Researcher: The binder covers a largely helical face of an ArsR family transcriptional regulator from an unclassified Marinobacter, where a hydrophobic patch lies among charged side chains.

The target sequence, possibly a single domain, is MKKEAPAATAKRLRKYITPRHRRLIVALLIGPLPRETADRVAGASNSPHYIRDLRDKFHLNIYTERVERIDRDGHSTRPGIYHLQADSRELAELLISSALPDWPTPDDDTRG

The starting nanobody is QVQLQESGGGLVQAGGSLRLSCAASGNISSINPYGWYRQAPGKERELVAGILSSGNTVYADSVKGRFTISRDNAKNTVYLQMNSLKPEDTAVYYCAVRDFRSSGDPGDPLYWGQGTQVTVSS

A model of the two together, with the target as the first chain:
């Protein structure tokens, strides 16, 4: 429906990016990110929580590809692979740009 | 289009060091992100380290503090300095680069090198 410009979104939200969020965003910008690799990048076994934050709080379009794997016993495993969508590249790069913003907007109050 | 040539792999004793290089040629841009991946026998290929054109880096937790990714944009080359190597670091190491010039379709944006074997003996 309506879209806030990526620069305005990043300016408002960048301060809430944690080191784990940053590592995941960089990894997503590098390439497709299997769930197991995301855990190692985040440094925690709960990377899906951080992926949900990236989607819901930081407005990144992240597609989860399900790759069916059949072991020799016929059991299906469906590990997820995360893909940062191209329309979120600019926002992702802005969210991880250098530290705290120097120019807060009057409309973007951050509660401490 | 884009061609990647890895070098620097080999056999090394645990605790040792290796420096991998990945030289990129063809239709490349300094804004392309680079990644080093590895694949051990029987395991999935995994991201080990990555570097954006901005200089932002990411590391898998298992290599943090031991591996360092860097890039030389003038040479279109990315390096992986691997220190304090462990037998579990044994794998084929692959360089990859993402080409963001192809907008709109993220399906297969990575170009891969042929890989270089790293073997760490105990």
């Amino acid at each position: 429906m309506k879209k806030e410009a990526p620069a305005a979104t990043a300016k408002r939200l960048r301060k809430y990016i944690t080191p784990r969020h940053r590592r995941l965003i960089v990894a997503l910008l590098i390439g497709p990110l299997p769930r197991e690799t995301a855990d190692r990048v985040a440094g925690a076994s709960n990377s899906p929580h951080y992926i949900r934050d990236l989607r819901d709080k930081f407005h990144l379009n992240i597609y989860t590809e399900r790759v069916e794997r059949i072991d020799r016993d016929g059991h299906s495993t469906r590990p997820g692979i995360y893909h940062l969508q191209a329309d979120s590249r600019e926002l992702a790069e802005l969210l991880i740009s250098s530290a705290l913003p120097d120019w807060p907007t009057p409309d973007d109050d951050t509660r401490g | 289009q884009v061609q990647l040539q890895e070098s620097g792999g080999g056999l090394v004793q645990a605790g040792g060091s290796l420096r991998l290089s990945c030289a990129a040629s063809g239709n490349i841009s300094s804004i392309n992100p680079y990644g080093w991946y590895r694949q051990a026998p029987g395991k999935e290929r995994e991201l080990v380290a990555g570097i954006l054109s901005s200089g932002n880096t990411v590391y898998a937790d298992s290599v943090k503090g031991r591996f360092t990714i860097s890039r030389d944009n003038a040479k279109n080359t990315v390096y992986l300095q691997m220190n304090s190597l462990k037998p579990e670091d044994t794998a084929v190491y692959y360089c990859a680069v993402r080409d963001f010039r192809s907008s709109g379709d993220p399906g297969d944006p990575l170009y891969w090198g042929q890989g270089t074997q790293v073997t760490v003996s105990s």

Modeller: Structures and outcomes alike are computed here, not measured. Numbering is sequential along each chain, with no antibody scheme. The patch comprises target V26, A27, L29 and I30, leading into a loop at G31 and P32. Each variant is compared with the reference, the best design so far.

Researcher: Evaluate L110F in CDR3: better binder, worse binder, or equivalent?

Modeller: A worse binder, as predicted. Leucine rests on target P32, and phenylalanine also reaches G31. However, binder E46 loses its salt bridge to target R40, and binder V58 leaves target R23, so the ring may shift the nanobody's seating.

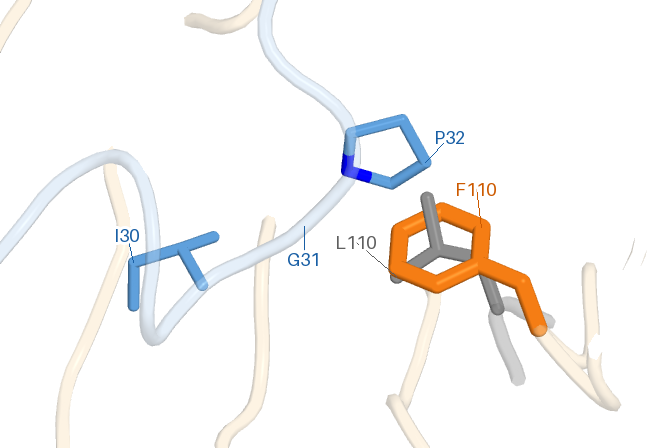
L110F beside target I30, G31 and P32, with the old side chain gray, the new one orange and target residues blue. These views use one predicted model apiece and draw its polar contacts as dashes; some don't hold up in repeat predictions, and the text doesn't count them.

Researcher: What is the expected affinity change for R98L, also in CDR3?

Modeller: A large predicted decrease. Arginine lies against target I30 and G31, and with leucine no reliable complex emerges. A shorter, branched side chain may be unable to follow that surface.

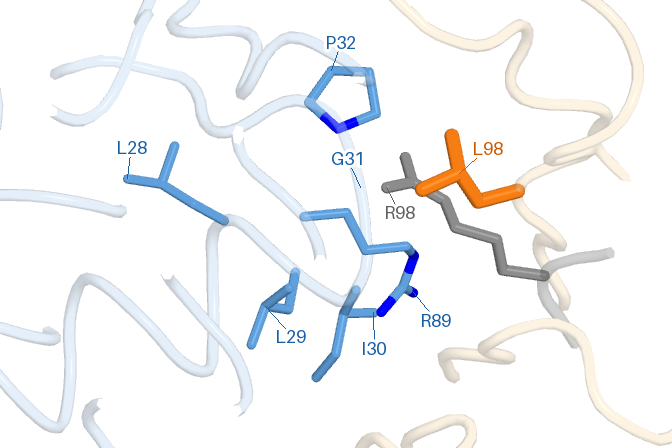
R98L beside target L28 to P32 and R89.

Researcher: Would the nanobody bind better or worse after L52F+L110F?

Modeller: Far worse in the prediction, with no trustworthy pose. L52 in CDR2 normally nestles against target V26, L29 and I30. L110F alone costs less, which suggests that a ring at 52 adds crowding.

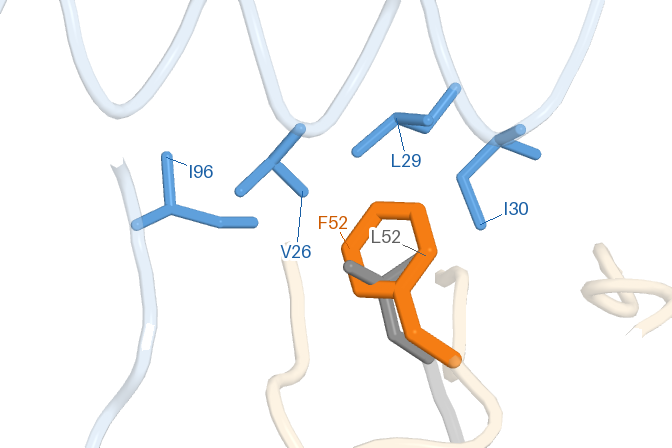
L52F among target V26, L29, I30 and I96.

Researcher: Does N56F in CDR2 leave binding unchanged?

Modeller: Yes, predicted binding is about the same. Asparagine hydrogen-bonds to target R22 and touches I96, whereas phenylalanine leans on V26. The exchange seems even, and the starting design remains the reference.

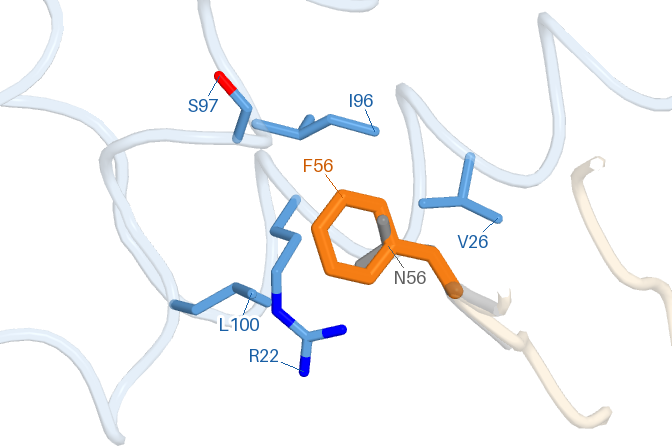
N56F near target R22, V26 and I96.

Researcher: Is G50R+F100Y better, worse or equivalent?

Modeller: Much worse by prediction, without a convincing complex. G50 in CDR2 grazes target I30, while F100 in CDR3 contacts target L29 and R89. Arginine may not fit where glycine sits, but the mutations cannot be judged separately.

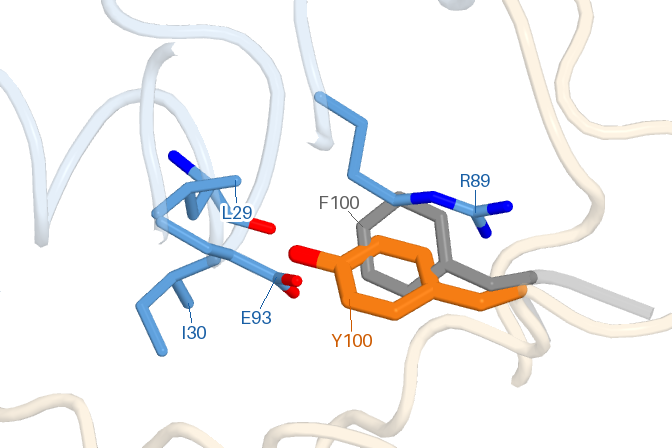
F100Y near target L29, I30, R89 and E93, with the variant laid onto the earlier pose.

Researcher: What affinity change is expected for P33M+Y34M in CDR1?

Modeller: A steep predicted drop, with no dependable placement. P33 presses on target I30, and Y34 just brushes it. Flexible methionines may loosen the loop's shape, though either could be responsible.

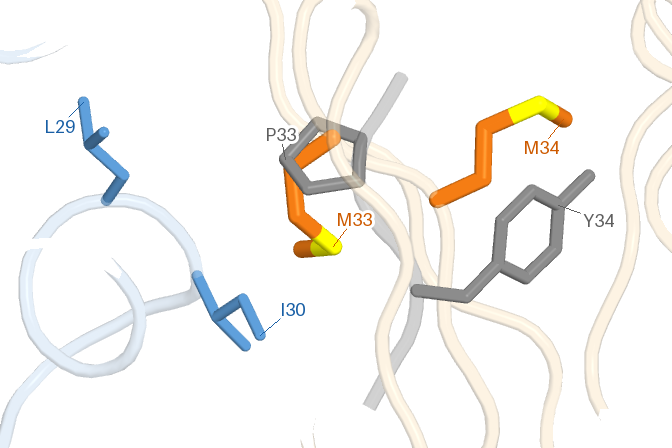
P33M+Y34M beside target L29 and I30.

Researcher: Is binding better or worse after F100R?

Modeller: Better, the prediction says. Phenylalanine's packing against target L29 and R89 gives way to a salt bridge with target E93. That pairing plausibly outweighs some lost hydrophobic contact elsewhere and binder R98's new proximity to the like-charged target R89. This becomes the reference.

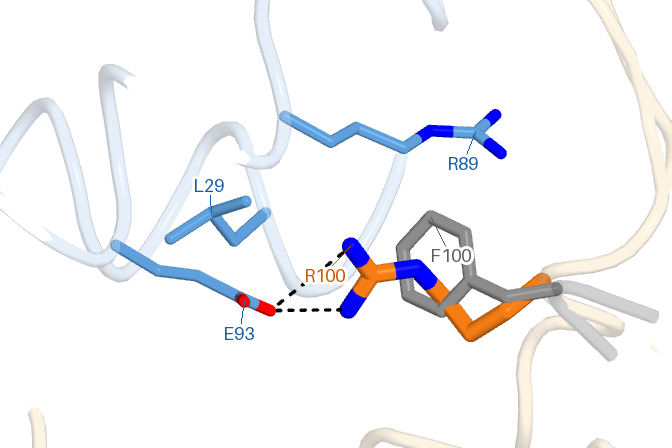
F100R near target L29, R89 and E93.

Researcher: Does P106R+G107S in CDR3 leave binding unchanged?

Modeller: No, predicted binding goes up. The old residues skim target H83, with proline also near Y63. The new ones only skim H83 and P32, and binder V58 regains target V41. These contacts hardly explain the gain, but both mutations are carried forward.

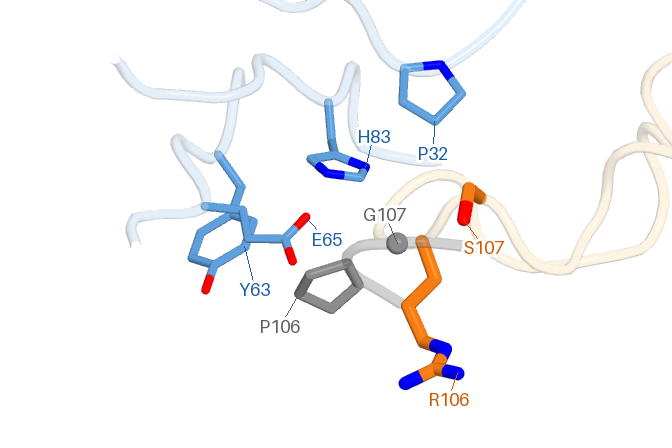
P106R+G107S near target P32, Y63, E65 and H83.

Researcher: How does P33A rate: better, worse or equivalent?

Modeller: Equivalent, as modelled. Alanine keeps proline's contact with target I30, so a small side chain seems sufficient. Binder R106 gains a backbone hydrogen bond to target A86, and binder D108 a salt bridge to target R89, without clear benefit. The reference keeps proline.

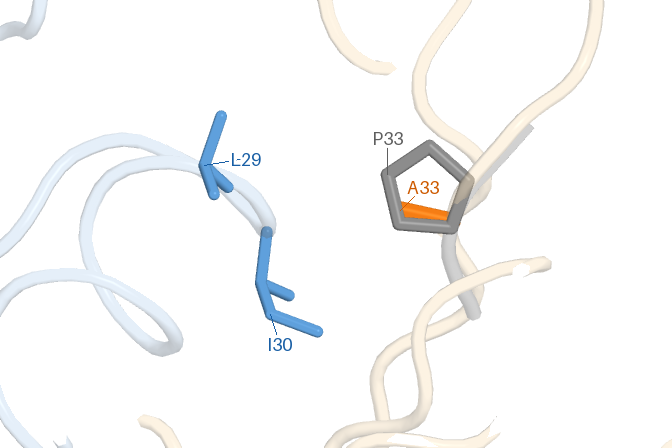
P33A beside target L29 and I30.

Researcher: What is the expected affinity change for P33A+G104P+L110F?

Modeller: None to speak of in the prediction. A33 still meets target I30, and F110 covers target G31 and P32. In CDR3, G104 only grazes target R89, while proline there makes a backbone hydrogen bond with target D87. The loop gains other polar contacts, but binder R100 loses target E93, perhaps cancelling them.

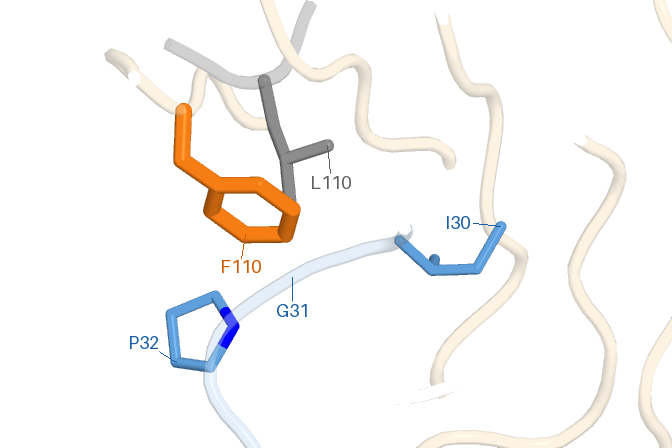
L110F in this variant, beside target I30, G31 and P32.

Researcher: Would it bind better or worse after Y34F+G35F+D105L?

Modeller: Far worse by prediction, with no credible pose. Y34 and G35 in CDR1 lightly touch target I30, and D105 in CDR3 has no steady partner. A ring replacing glycine could disrupt the fit, but none of these is isolated.

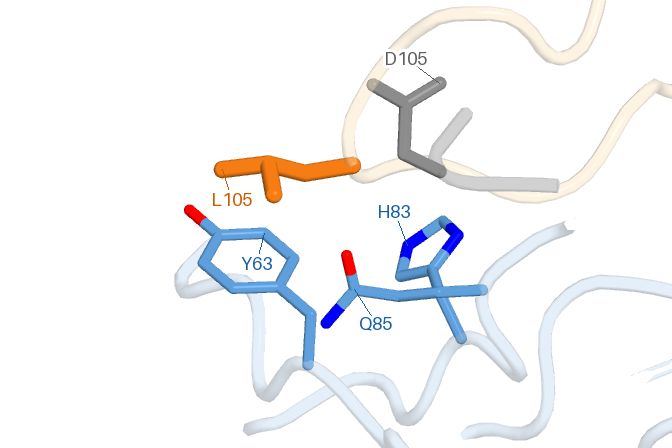
D105L near target Y63, H83 and Q85.

Researcher: Does L52V+R106G+S107R leave binding unchanged?

Modeller: No, computed binding improves. Valine keeps leucine's contacts with target V26, L29 and I30. Positions 106 and 107, previously marginal, now engage: G106 bonds backbone to backbone with target A86, and R107 lies against target Y63 and H83, hydrogen-bonding to the latter. Binder S102 and D108 also pair with target R89. Glycine's flexibility may help the loop settle, though credit belongs to the set, which forms the new reference.

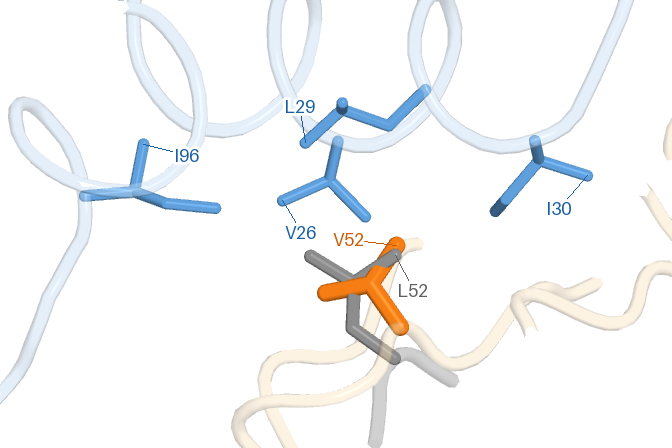
L52V among target V26, L29, I30 and I96.

Researcher: Evaluate L110F on this reference: better, worse or equivalent?

Modeller: Worse, as predicted. Leucine now only brushes target I30, G31 and P32. Phenylalanine sits more firmly on G31 and P32, while binder S102 loses its hydrogen bond to target R89. Extra contact here again brings no advantage.

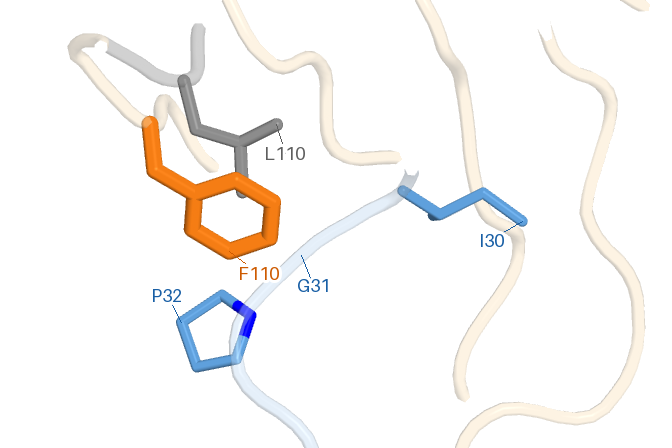
L110F against target I30, G31 and P32.

Researcher: What affinity change is expected for G50L+T57D+V58W in CDR2?

Modeller: A large predicted decrease, with no reliable complex. G50 and T57 graze target I30 and V26 respectively, and V58 fits against target R23, V26 and V41. Added bulk or a charge beside the hydrophobic patch could each be to blame.

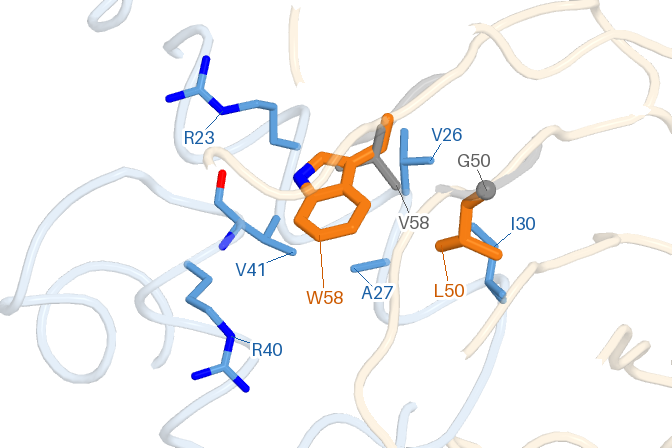
V58W and G50L near target R23, V26, I30 and V41, with the variant laid onto the earlier pose.

Researcher: Better or worse after R98F?

Modeller: Much worse, the prediction says. Phenylalanine keeps arginine's contacts with target I30 and G31, but binder S102 and G106 lose their hydrogen bonds to target R89 and A86. Binder E44 also nears the like-charged target E36. Since leucine fares badly too, arginine may support the loop's arrangement in a way hydrophobic replacements do not.

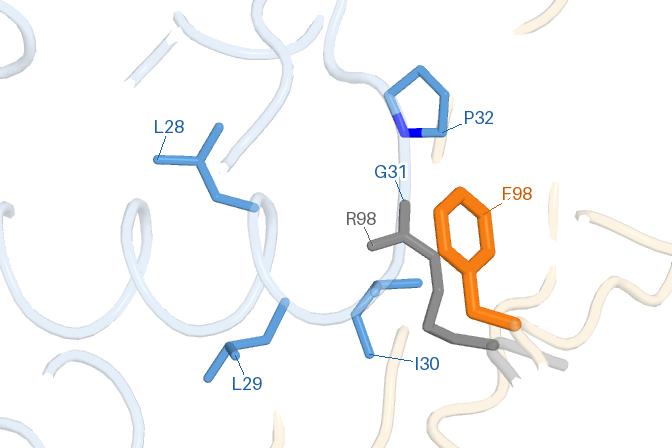
R98F beside target L28 to P32.

Researcher: Does R100F+G106P leave binding unchanged?

Modeller: Yes, essentially, in the prediction. F100 gives up the salt bridge to target E93 but packs against L29, A86 and R89. P106 trades the bond to target A86 for one to Q85 and contact with Y63. Binder S53 picks up target E93. This looks like a comparable alternative arrangement, and the reference stays.

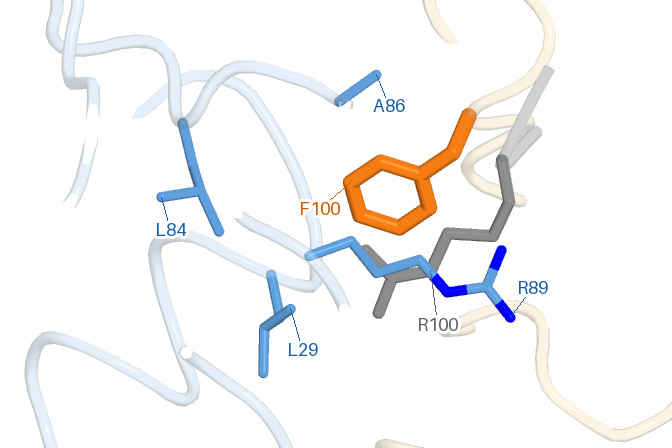
R100F near target L29, L84, A86 and R89, with the old binder laid onto the new pose.

Researcher: Is R107S better, worse or equivalent?

Modeller: Predicted to be equivalent. Serine gives up target Y63 and H83 and merely brushes A86, and binder S102 loses target R89. Binder Y37 gains target I30, and binder R98 bonds to target L29's backbone, possibly compensating. The reference keeps arginine, though it appears dispensable.

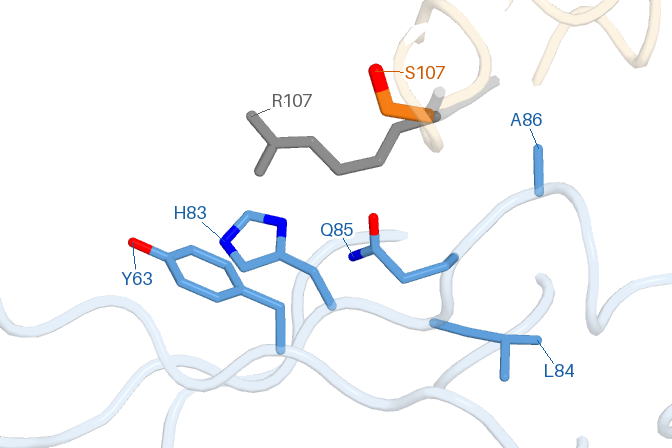
R107S near target Y63 and H83 to A86.

Researcher: What is the expected affinity change for V52L?

Modeller: A predicted decrease. Both side chains contact target V26, L29 and I30, but with leucine, binder S102 and G106 lose their bonds to target R89 and A86. The smaller valine probably seats the nanobody so that CDR3 can reach them.

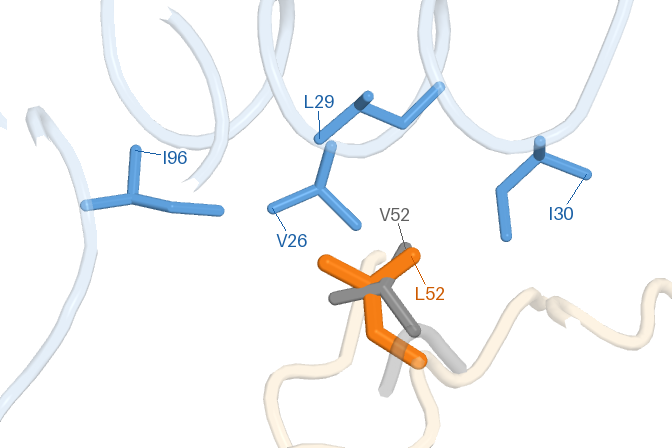
V52L among target V26, L29, I30 and I96.

Researcher: Which design comes out best overall?

Modeller: The current reference, carrying L52V+F100R+P106G+G107R relative to the start. It is predicted to bind far better, with a confidently modelled interface.

Its sequence is QVQLQESGGGLVQAGGSLRLSCAASGNISSINPYGWYRQAPGKERELVAGIVSSGNTVYADSVKGRFTISRDNAKNTVYLQMNSLKPEDTAVYYCAVRDRRSSGDGRDPLYWGQGTQVTVSS

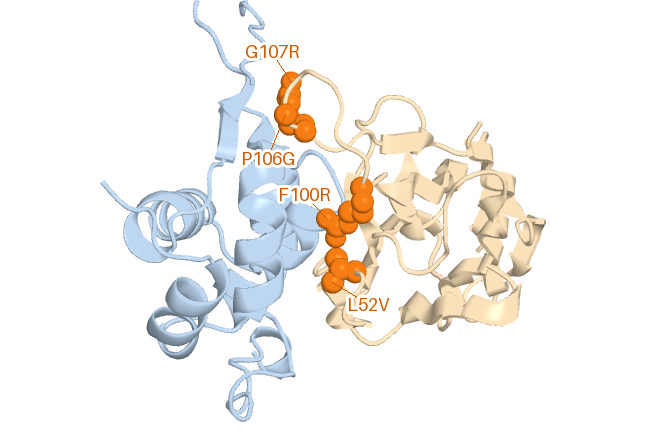
The whole final complex, with the target pale blue, the binder pale orange and side chains that differ from the start as orange spheres.

Researcher: What does this target want from a binder?

Modeller: The predictions favor compact side chains over the target's V26, L29 and I30 patch: valine at binder 52, with V58 retained and proline or alanine at 33. They favor keeping binder R98 against target I30 and G31.

Around that core, they favor polar partners: binder R100 for target E93, binder S102 and D108 for target R89, binder E46 for target R40, and the backbone of binder G106 for target A86. Binder 56 and 107 are more forgiving, and phenylalanine at 100 is tolerated alongside proline at 106.

They disfavor hydrophobic replacements at binder 98, phenylalanine on its own at 110, and anything larger than valine tried at 52. Enlarging binder G35, G50 or V58 also looks risky, although that evidence comes only from combined mutations.